Side-chain swaps in a minibinder against a CBS domain-containing protein

Our target is a CBS domain-containing protein: MTPVRTQHRTAHTAAPAQRTVADAMDTAGPRVCDDMTVEVALSVMAGARTGHLLVCDNDGLFTGLVTSARLTAVRDGSAYTDRLRLRDVLGDRGPFASPATAMTEAQHLMRFRRLHALPVVDEQGSALGVLVLAH

We start from this minibinder: SKKYKKIDLIALDQVAKNRKEMPIRPLRAIIRYLKEVLKQKKMDPKIRKILEKNLKLFEKELKKKENQ

Predicted starting complex, target first:
Amino acid sequence: MTPVRTQHRTAHTAAPAQRTVADAMDTAGPRVCDDMTVEVALSVMAGARTGHLLVCDNDGLFTGLVTSARLTAVRDGSAYTDRLRLRDVLGDRGPFASPATAMTEAQHLMRFRRLHALPVVDEQGSALGVLVLAH
Amino acid sequence: SKKYKKIDLIALDQVAKNRKEMPIRPLRAIIRYLKEVLKQKKMDPKIRKILEKNLKLFEKELKKKENQ
């Protein structure tokens, strides 16, 4: 498994000839600020026909990834109001990969954790894209 | 740090392309959101023009749906 913890990914170089996450990630995927409401985020997902959004803070730092399934569950909860913001419902940032992570390692992580989308984050904490497994 | 609201322009374009298939409530939410974003005083004029264009498209679509 490619470690998603910072203590083992720092300064690693990819082996020559291996495909990396950077080679396959979607850099054009939707990104939103964590002060966006759940209501608007669901509307964006519906309109953009996407099941996930990368979430960043006001400085552009990665704060999480949300899915339509998760936000729909939040909307259906008894405590929901249209004023809830993404930062109010995000927990820990969850798993992510560096751009230098080998694709085989990223695929193993995604299968192990049952992830359809894996955020890609650089050493400074900025969101670079999302790895989405199509095949 | 300044508080501002933003949406990725690529995501916004996809939402605008699909606006005719959006129900009224999500459409109102997007319109409200874009109006809030456009209140920001510091914005690249090219980006402001894109957001204003998209807002007009959404408002036109909402008016059509409310008259049905």
């Amino acid at each position: 498994m490619t470690p998603v913890r910072t203590q083992h990914r720092t300064a690693h170089t990819a082996a020559p000839a291996q495909r990396t996450v950077a080679d396959a990630m979607d850099t054009a995927g939707p990104r939103v600020c964590d002060d966006m409401t759940v209501e608007v985020a669901l509307s964006v997902m519906a309109g953009a026909r996407t099941g996930h959004l990368l979430v960043c803070d006001n400085d552009g730092l990665f704060t999480g990834l949300v899915t339509s399934a998760r936000l729909t569950a939040v909307r259906d909860g008894s405590a929901y109001t249209d004023r809830l913001r993404l930062r109010d419902v995000l927990g820990d940032r969850g798993p992510f990969a560096s751009p230098a992570t080998a694709m085989t390692e990223a695929q193993h992580l995604m299968r192990f954790r049952r992830l359809h989308a894996l955020p890609v984050v650089d050493e400074q904490g900025s969101a670079l894209g999302v790895l989405v497994l199509a095949h | 740090s300044k508080k501002y609201k933003k949406i990725d322009l690529i995501a916004l374009d996809q939402v605008a392309k699909n606006r005719k298939e959006m129900p009224i409530r999500p459409l109102r939410a997007i319109i409200r959101y874009l109006k809030e974003v456009l209140k920001q005083k510091k914005m690249d004029p090219k980006i402001r023009k894109i957001l204003e264009k998209n807002l007009k498209l959404f408002e036109k679509e909402l008016k059509k749906k409310e008259n049905q």

Every structure and binding effect here is a computed prediction, and none has been measured.

We first modify the binder through I50S, and its predicted affinity holds steady. Position 50 lies in the third helix, where neither isoleucine nor serine keeps in contact with the target, which probably explains the indifference. The starting design remains our best so far, the incumbent.

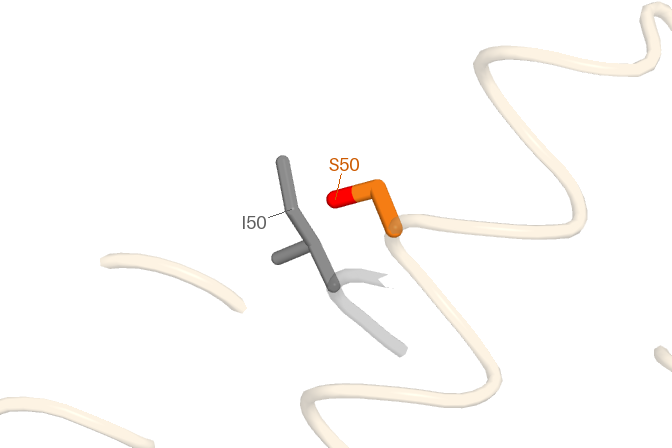
I50S, with the old side chain gray and the new one orange; target residues, otherwise blue, are too distant to draw. Only one of the repeated predictions is pictured each time, with dashes for its possible hydrogen bonds; the text follows the consensus of the predictions, so the two can differ.

For K3Y with P26S, we compute weaker binding. Position 3 only trades a glancing touch on the target's N58 for one on D59. In the second helix, P26 rests against the target's S43, whereas serine hardly reaches it, and the binder moves. Losing the proline ring may be the cost, though the swaps are not separated.

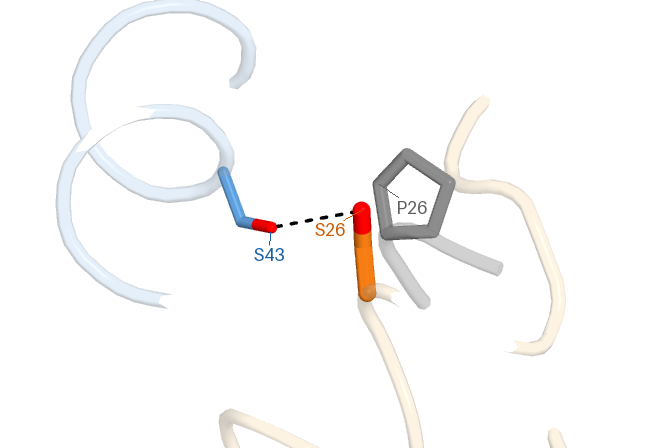
P26S beside the target's S43.

Applied to the incumbent, E21K is predicted to be binding-neutral. This first-helix glutamate forms a salt bridge with the target's R49, and lysine puts a positive charge there instead. Since attraction can turn to repulsion with so little effect, the bridge seems to be worth little. We keep E21.

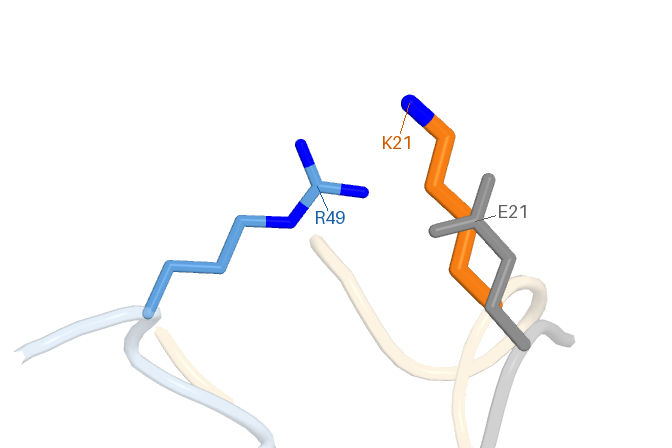
E21K beside the target's R49.

The P26Q mutant is expected to bind far more weakly than the incumbent. Glutamine still meets the target's S43, but the binder settles differently, and its N18, M22 and I30 lose their packing against the target's R49, G47 and V44, respectively. Compact, rigid proline may help seat both helices.

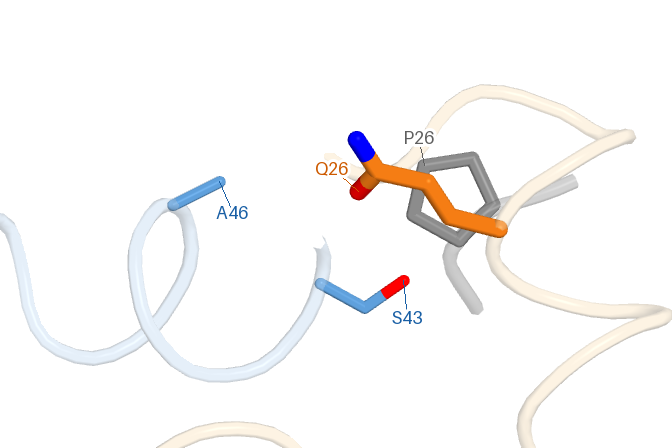
P26Q with the target's S43 and A46.

As for K5P with Q14L, predicted binding improves. Both lie in the first helix. K5 has no lasting partner, while proline leans on the target's N58. Leucine keeps glutamine's contact with the target's A48 and adds P30, and those nonpolar neighbors plausibly suit it better. We cannot divide the credit here, and both swaps go forward in the new incumbent.

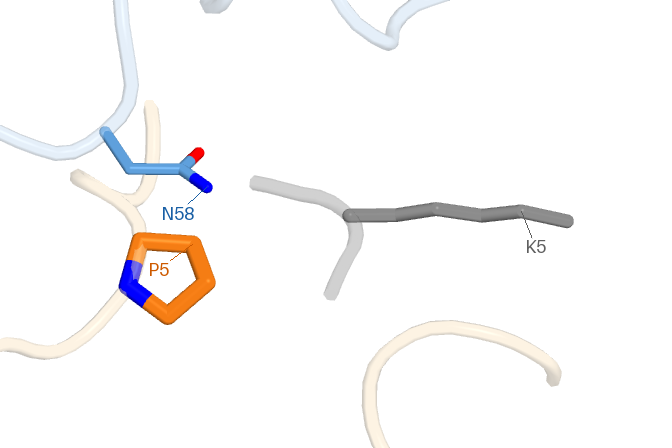
K5P near the target's N58, with the old binder laid onto the new pose.

Looking at E21W, the predicted verdict is strongly unfavorable. The salt bridge to the target's R49 gives way to a faint touch, and the binder's P5 leaves the target's N58. Recall that lysine was tolerated here, so the missing bridge is an unlikely explanation. Tryptophan's bulk may be responsible, but the contacts do not settle it.

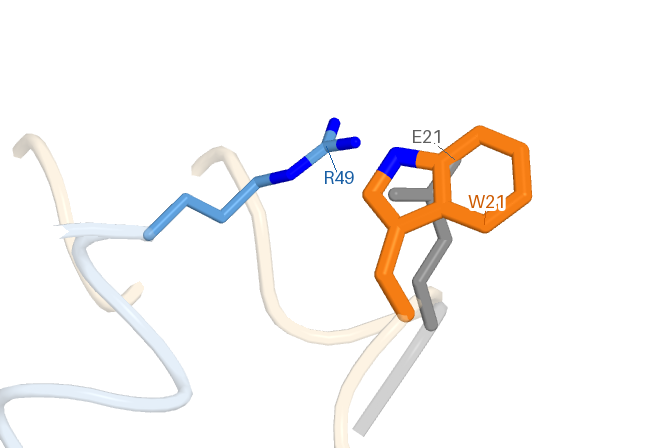
E21W beside the target's R49.

Next we modify the binder through D8Q and A29R, and its predicted affinity falls sharply. D8 hydrogen-bonds to the backbone of the target's R31 and V32, whereas glutamine bonds farther along that strand, at C33. In the second helix, R29 adds a salt bridge to the target's E39 but approaches its positive R75. The binder is displaced, and either swap could be the cause.

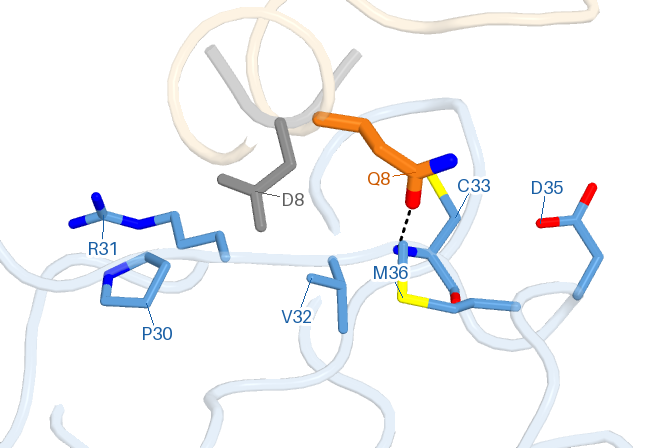
D8Q among the target's R31, V32, C33 and M36.

For L14H, we compute much weaker binding. Leucine spans the target's P30 and A48, while histidine retains only A48, just as the original glutamine did. This suggests that the small nonpolar patch wants an aliphatic side chain that covers both residues.

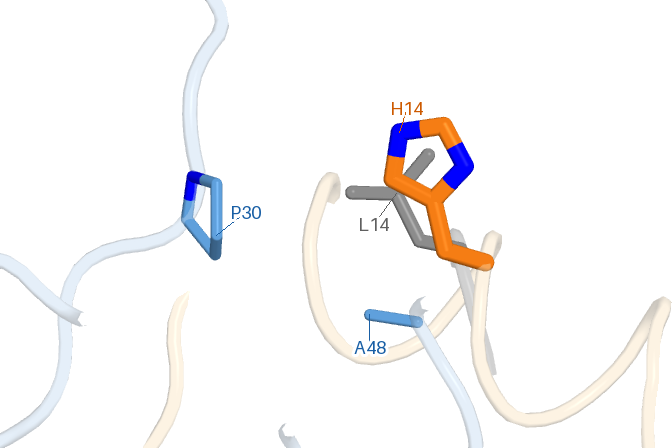
L14H with the target's P30 and A48.

Applied to the incumbent, E21R with M22Q strongly disfavors predicted binding. Arginine faces a like charge in the target's R49. In the binder's loop, M22 lies over the target's G47, but glutamine merely grazes S43, and the binder repositions. Glycine leaves room for close nonpolar contact, so we may suspect the lost methionine, although neither swap is tested alone.

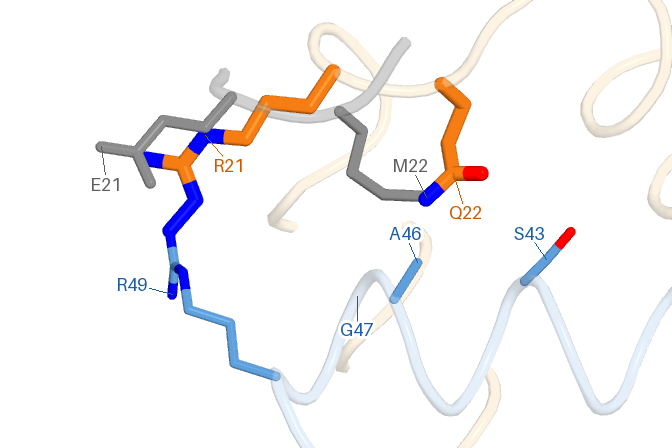
M22Q and E21R with the target's S43, A46, G47 and R49.

The P5K mutant is expected to bind far more weakly than the incumbent. This restores the original lysine while keeping L14. Proline's packing against the target's N58 becomes a light brush with D35 and N58. So proline matters in its own right here, perhaps through that contact, perhaps by shaping the start of the helix.

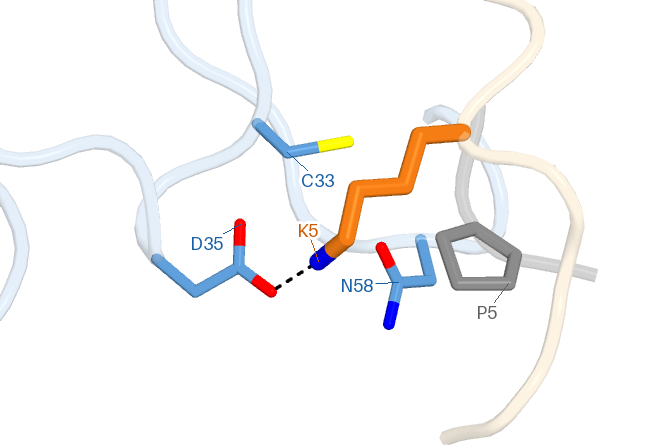
P5K with the target's C33, D35 and N58.

With D8F, predicted binding improves. Aspartate's hydrogen bonds to the backbone of the target's R31 and V32 give way to an aromatic ring lying against V32, M36 and V44. These form a hydrophobic patch, and covering it probably repays the lost bonds. The binder's Y4 and I7 also pick up the target's C33 and R31, although P5 lets go of the target's N58. F8 joins P5 and L14 in the incumbent.

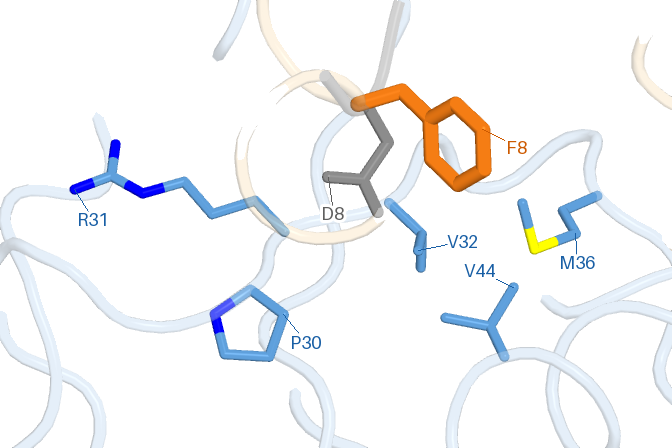
D8F among the target's R31, V32, M36 and V44.

Looking at A11F with N18W, the predicted verdict is strongly unfavorable. In the incumbent's first helix, A11 sits against the target's P30, and N18 hydrogen-bonds to the backbone of the target's G47. The mutant cannot be placed reliably, so we have no new contacts to read. Crowding by the large rings is only a guess.

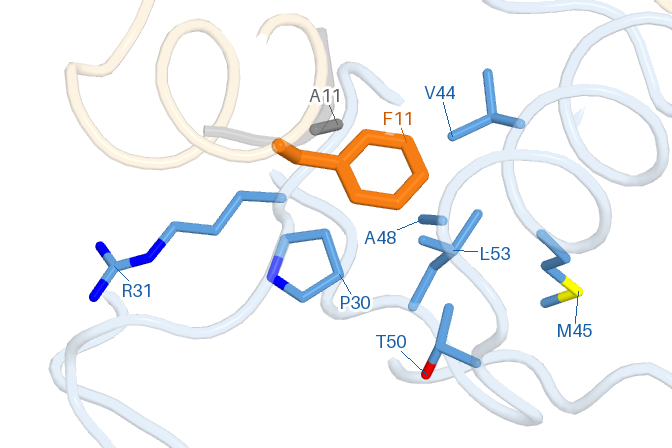
A11F laid onto the earlier design's pose, near the target's P30, V44, M45 and A48.

We now modify the binder through K3I and F8Q, and its predicted affinity drops steeply. Isoleucine stays against the target's D59 but lacks K3's hydrogen bonds to the backbone of that loop. Glutamine keeps the target's V32 and bonds to the C33 backbone, yet abandons M36 and V44. Uncovering that patch is a likely cost, though position 3 may share the blame.

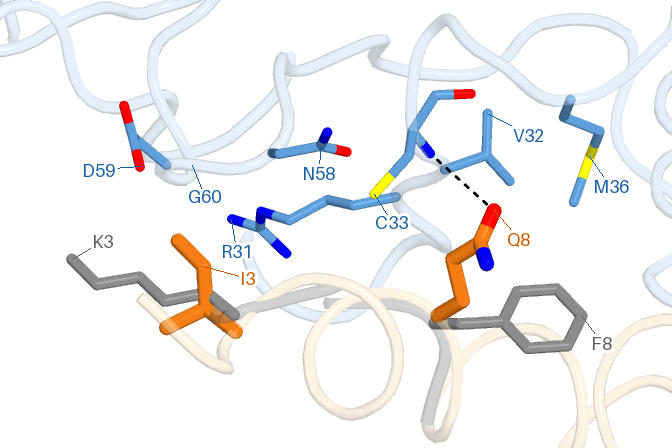
F8Q and K3I with the target's V32, C33, M36, N58 and D59.

For I7Y with I10D, we compute much weaker binding. Tyrosine extends from the target's R31 to V32, C33 and C56, and hydrogen-bonds to the D57 backbone. A helical turn away, I10 covers the target's A28, G29 and P30, while aspartate holds none of them. A charge probably suits that uncharged loop poorly, and tyrosine's added contacts do not rescue the pair.

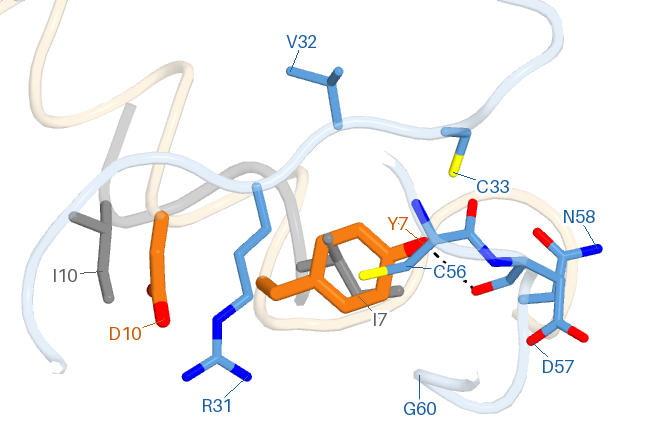
I7Y and I10D with the target's R31, V32, C33, C56 and D57.

Applied to the present incumbent, P26Q strongly disfavors predicted binding. Glutamine touches the target's E39 as well as S43, but the binder's F8, I10 and N18 lose their packing against the target's V44, A28 and R49. In both backgrounds, then, this second-helix swap disturbs the first helix, which supports a positioning role for proline.

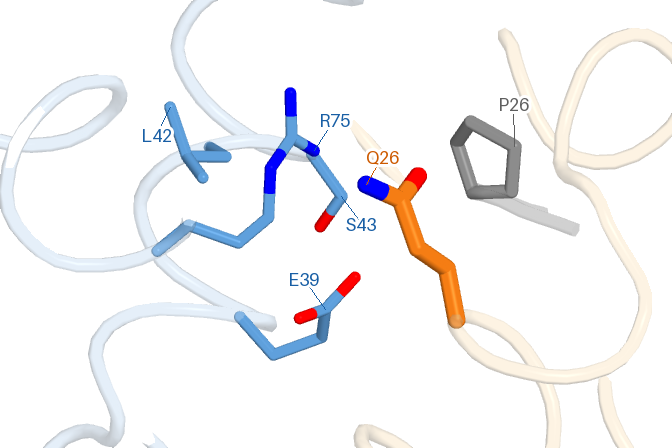
P26Q with the target's E39, L42, S43 and R75.

The A11V mutant is predicted to bind more weakly than the incumbent. Valine keeps the target's P30 and adds V44, but the binder's L14 loses its own hold on P30. Even modest branching may crowd out a useful neighbor, and valine is also less comfortable in a helix than alanine.

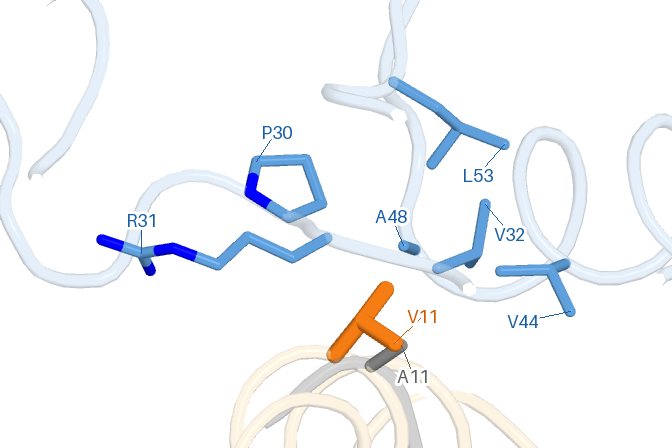
A11V among the target's P30, V32, V44 and A48.

As for K3E with I7M, predicted binding is essentially unaffected. Glutamate stays beside the target's D59 without K3's hydrogen bonds, while methionine keeps the target's R31 and reaches C56 and G60. Both positions may be tolerant, or a gain may cancel a loss. The incumbent stays.

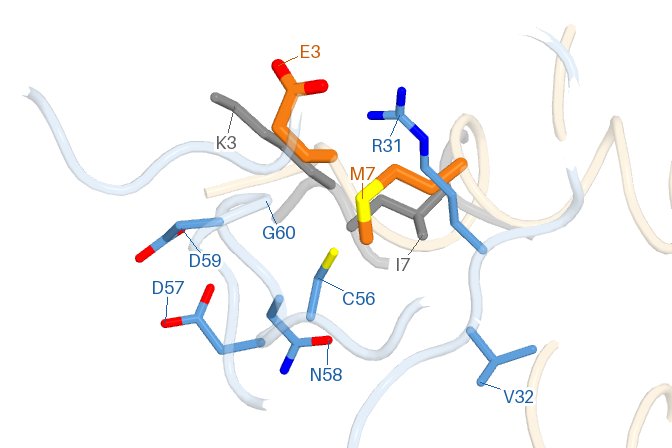
I7M and K3E with the target's R31, C56, N58, D59 and G60.

Looking at N18D, the predicted verdict is strongly unfavorable. Aspartate gains a salt bridge with the target's R49 but loses the hydrogen bond to the G47 backbone. Asparagine's amide can donate a hydrogen to a backbone carbonyl, and a carboxylate cannot. That bond appears to matter more than pairing the charges.

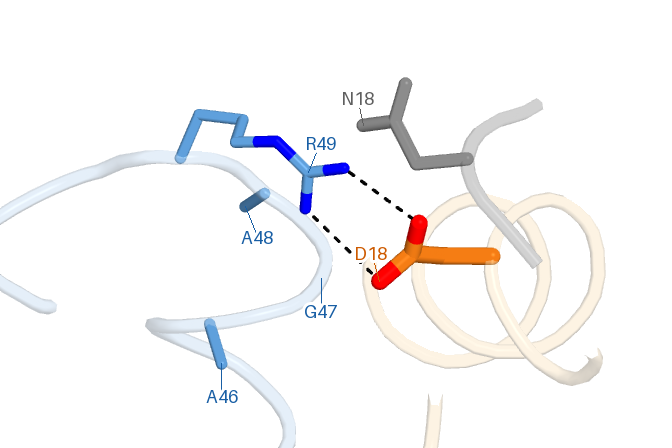
N18D with the target's A46, G47, A48 and R49.

We modify the binder through V15L, and its predicted affinity falls sharply. Valine, in the first helix, fits against the target's V44 and G47, whereas leucine meets S43 and V44. The binder moves, and its K3, I7 and F8 come away from the target's D59, R31 and V44. The longer side chain probably acts as a wedge.

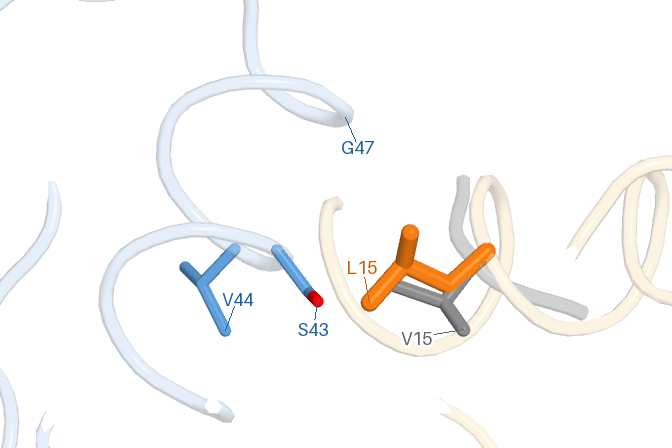
V15L near the target's S43, V44 and G47, with the old binder laid onto the new pose.

The best design overall carries K5P, D8F and Q14L, and is predicted to bind far better than the start: SKKYPKIFLIALDLVAKNRKEMPIRPLRAIIRYLKEVLKQKKMDPKIRKILEKNLKLFEKELKKKENQ

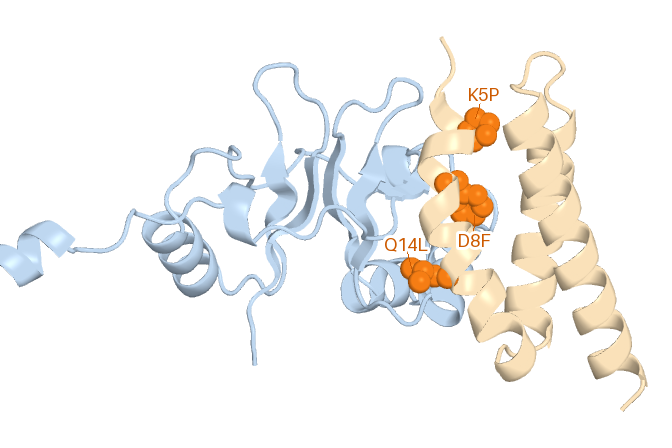
The final complex, with the target pale blue, the binder pale orange and the side chains that differ from the start as orange spheres.

So what does this target want? The predictions favor a closely fitted nonpolar face on the binder's first helix: an aromatic ring at 8 over the target's V32, M36 and V44, leucine at 14 across the target's P30 and A48, and probably isoleucine at 10 along the target's A28 to P30 loop. They favor keeping the binder's A11 and V15 small, and an amide at 18 to bond with the target's G47 backbone.

They also favor proline at 26 and at 5, although P5 has no lasting target contact in the final model. The binder's M22 looks worth keeping, while its I30, R32 and Y33 contact the target but are never varied. Positions 3 and 7 may allow some latitude.

The things to avoid, by these predictions, are extra bulk at 11 or 15, polar replacements on the nonpolar face, tryptophan at 21, glutamine at 26, and trading the hydrogen bond at 18 for a salt bridge.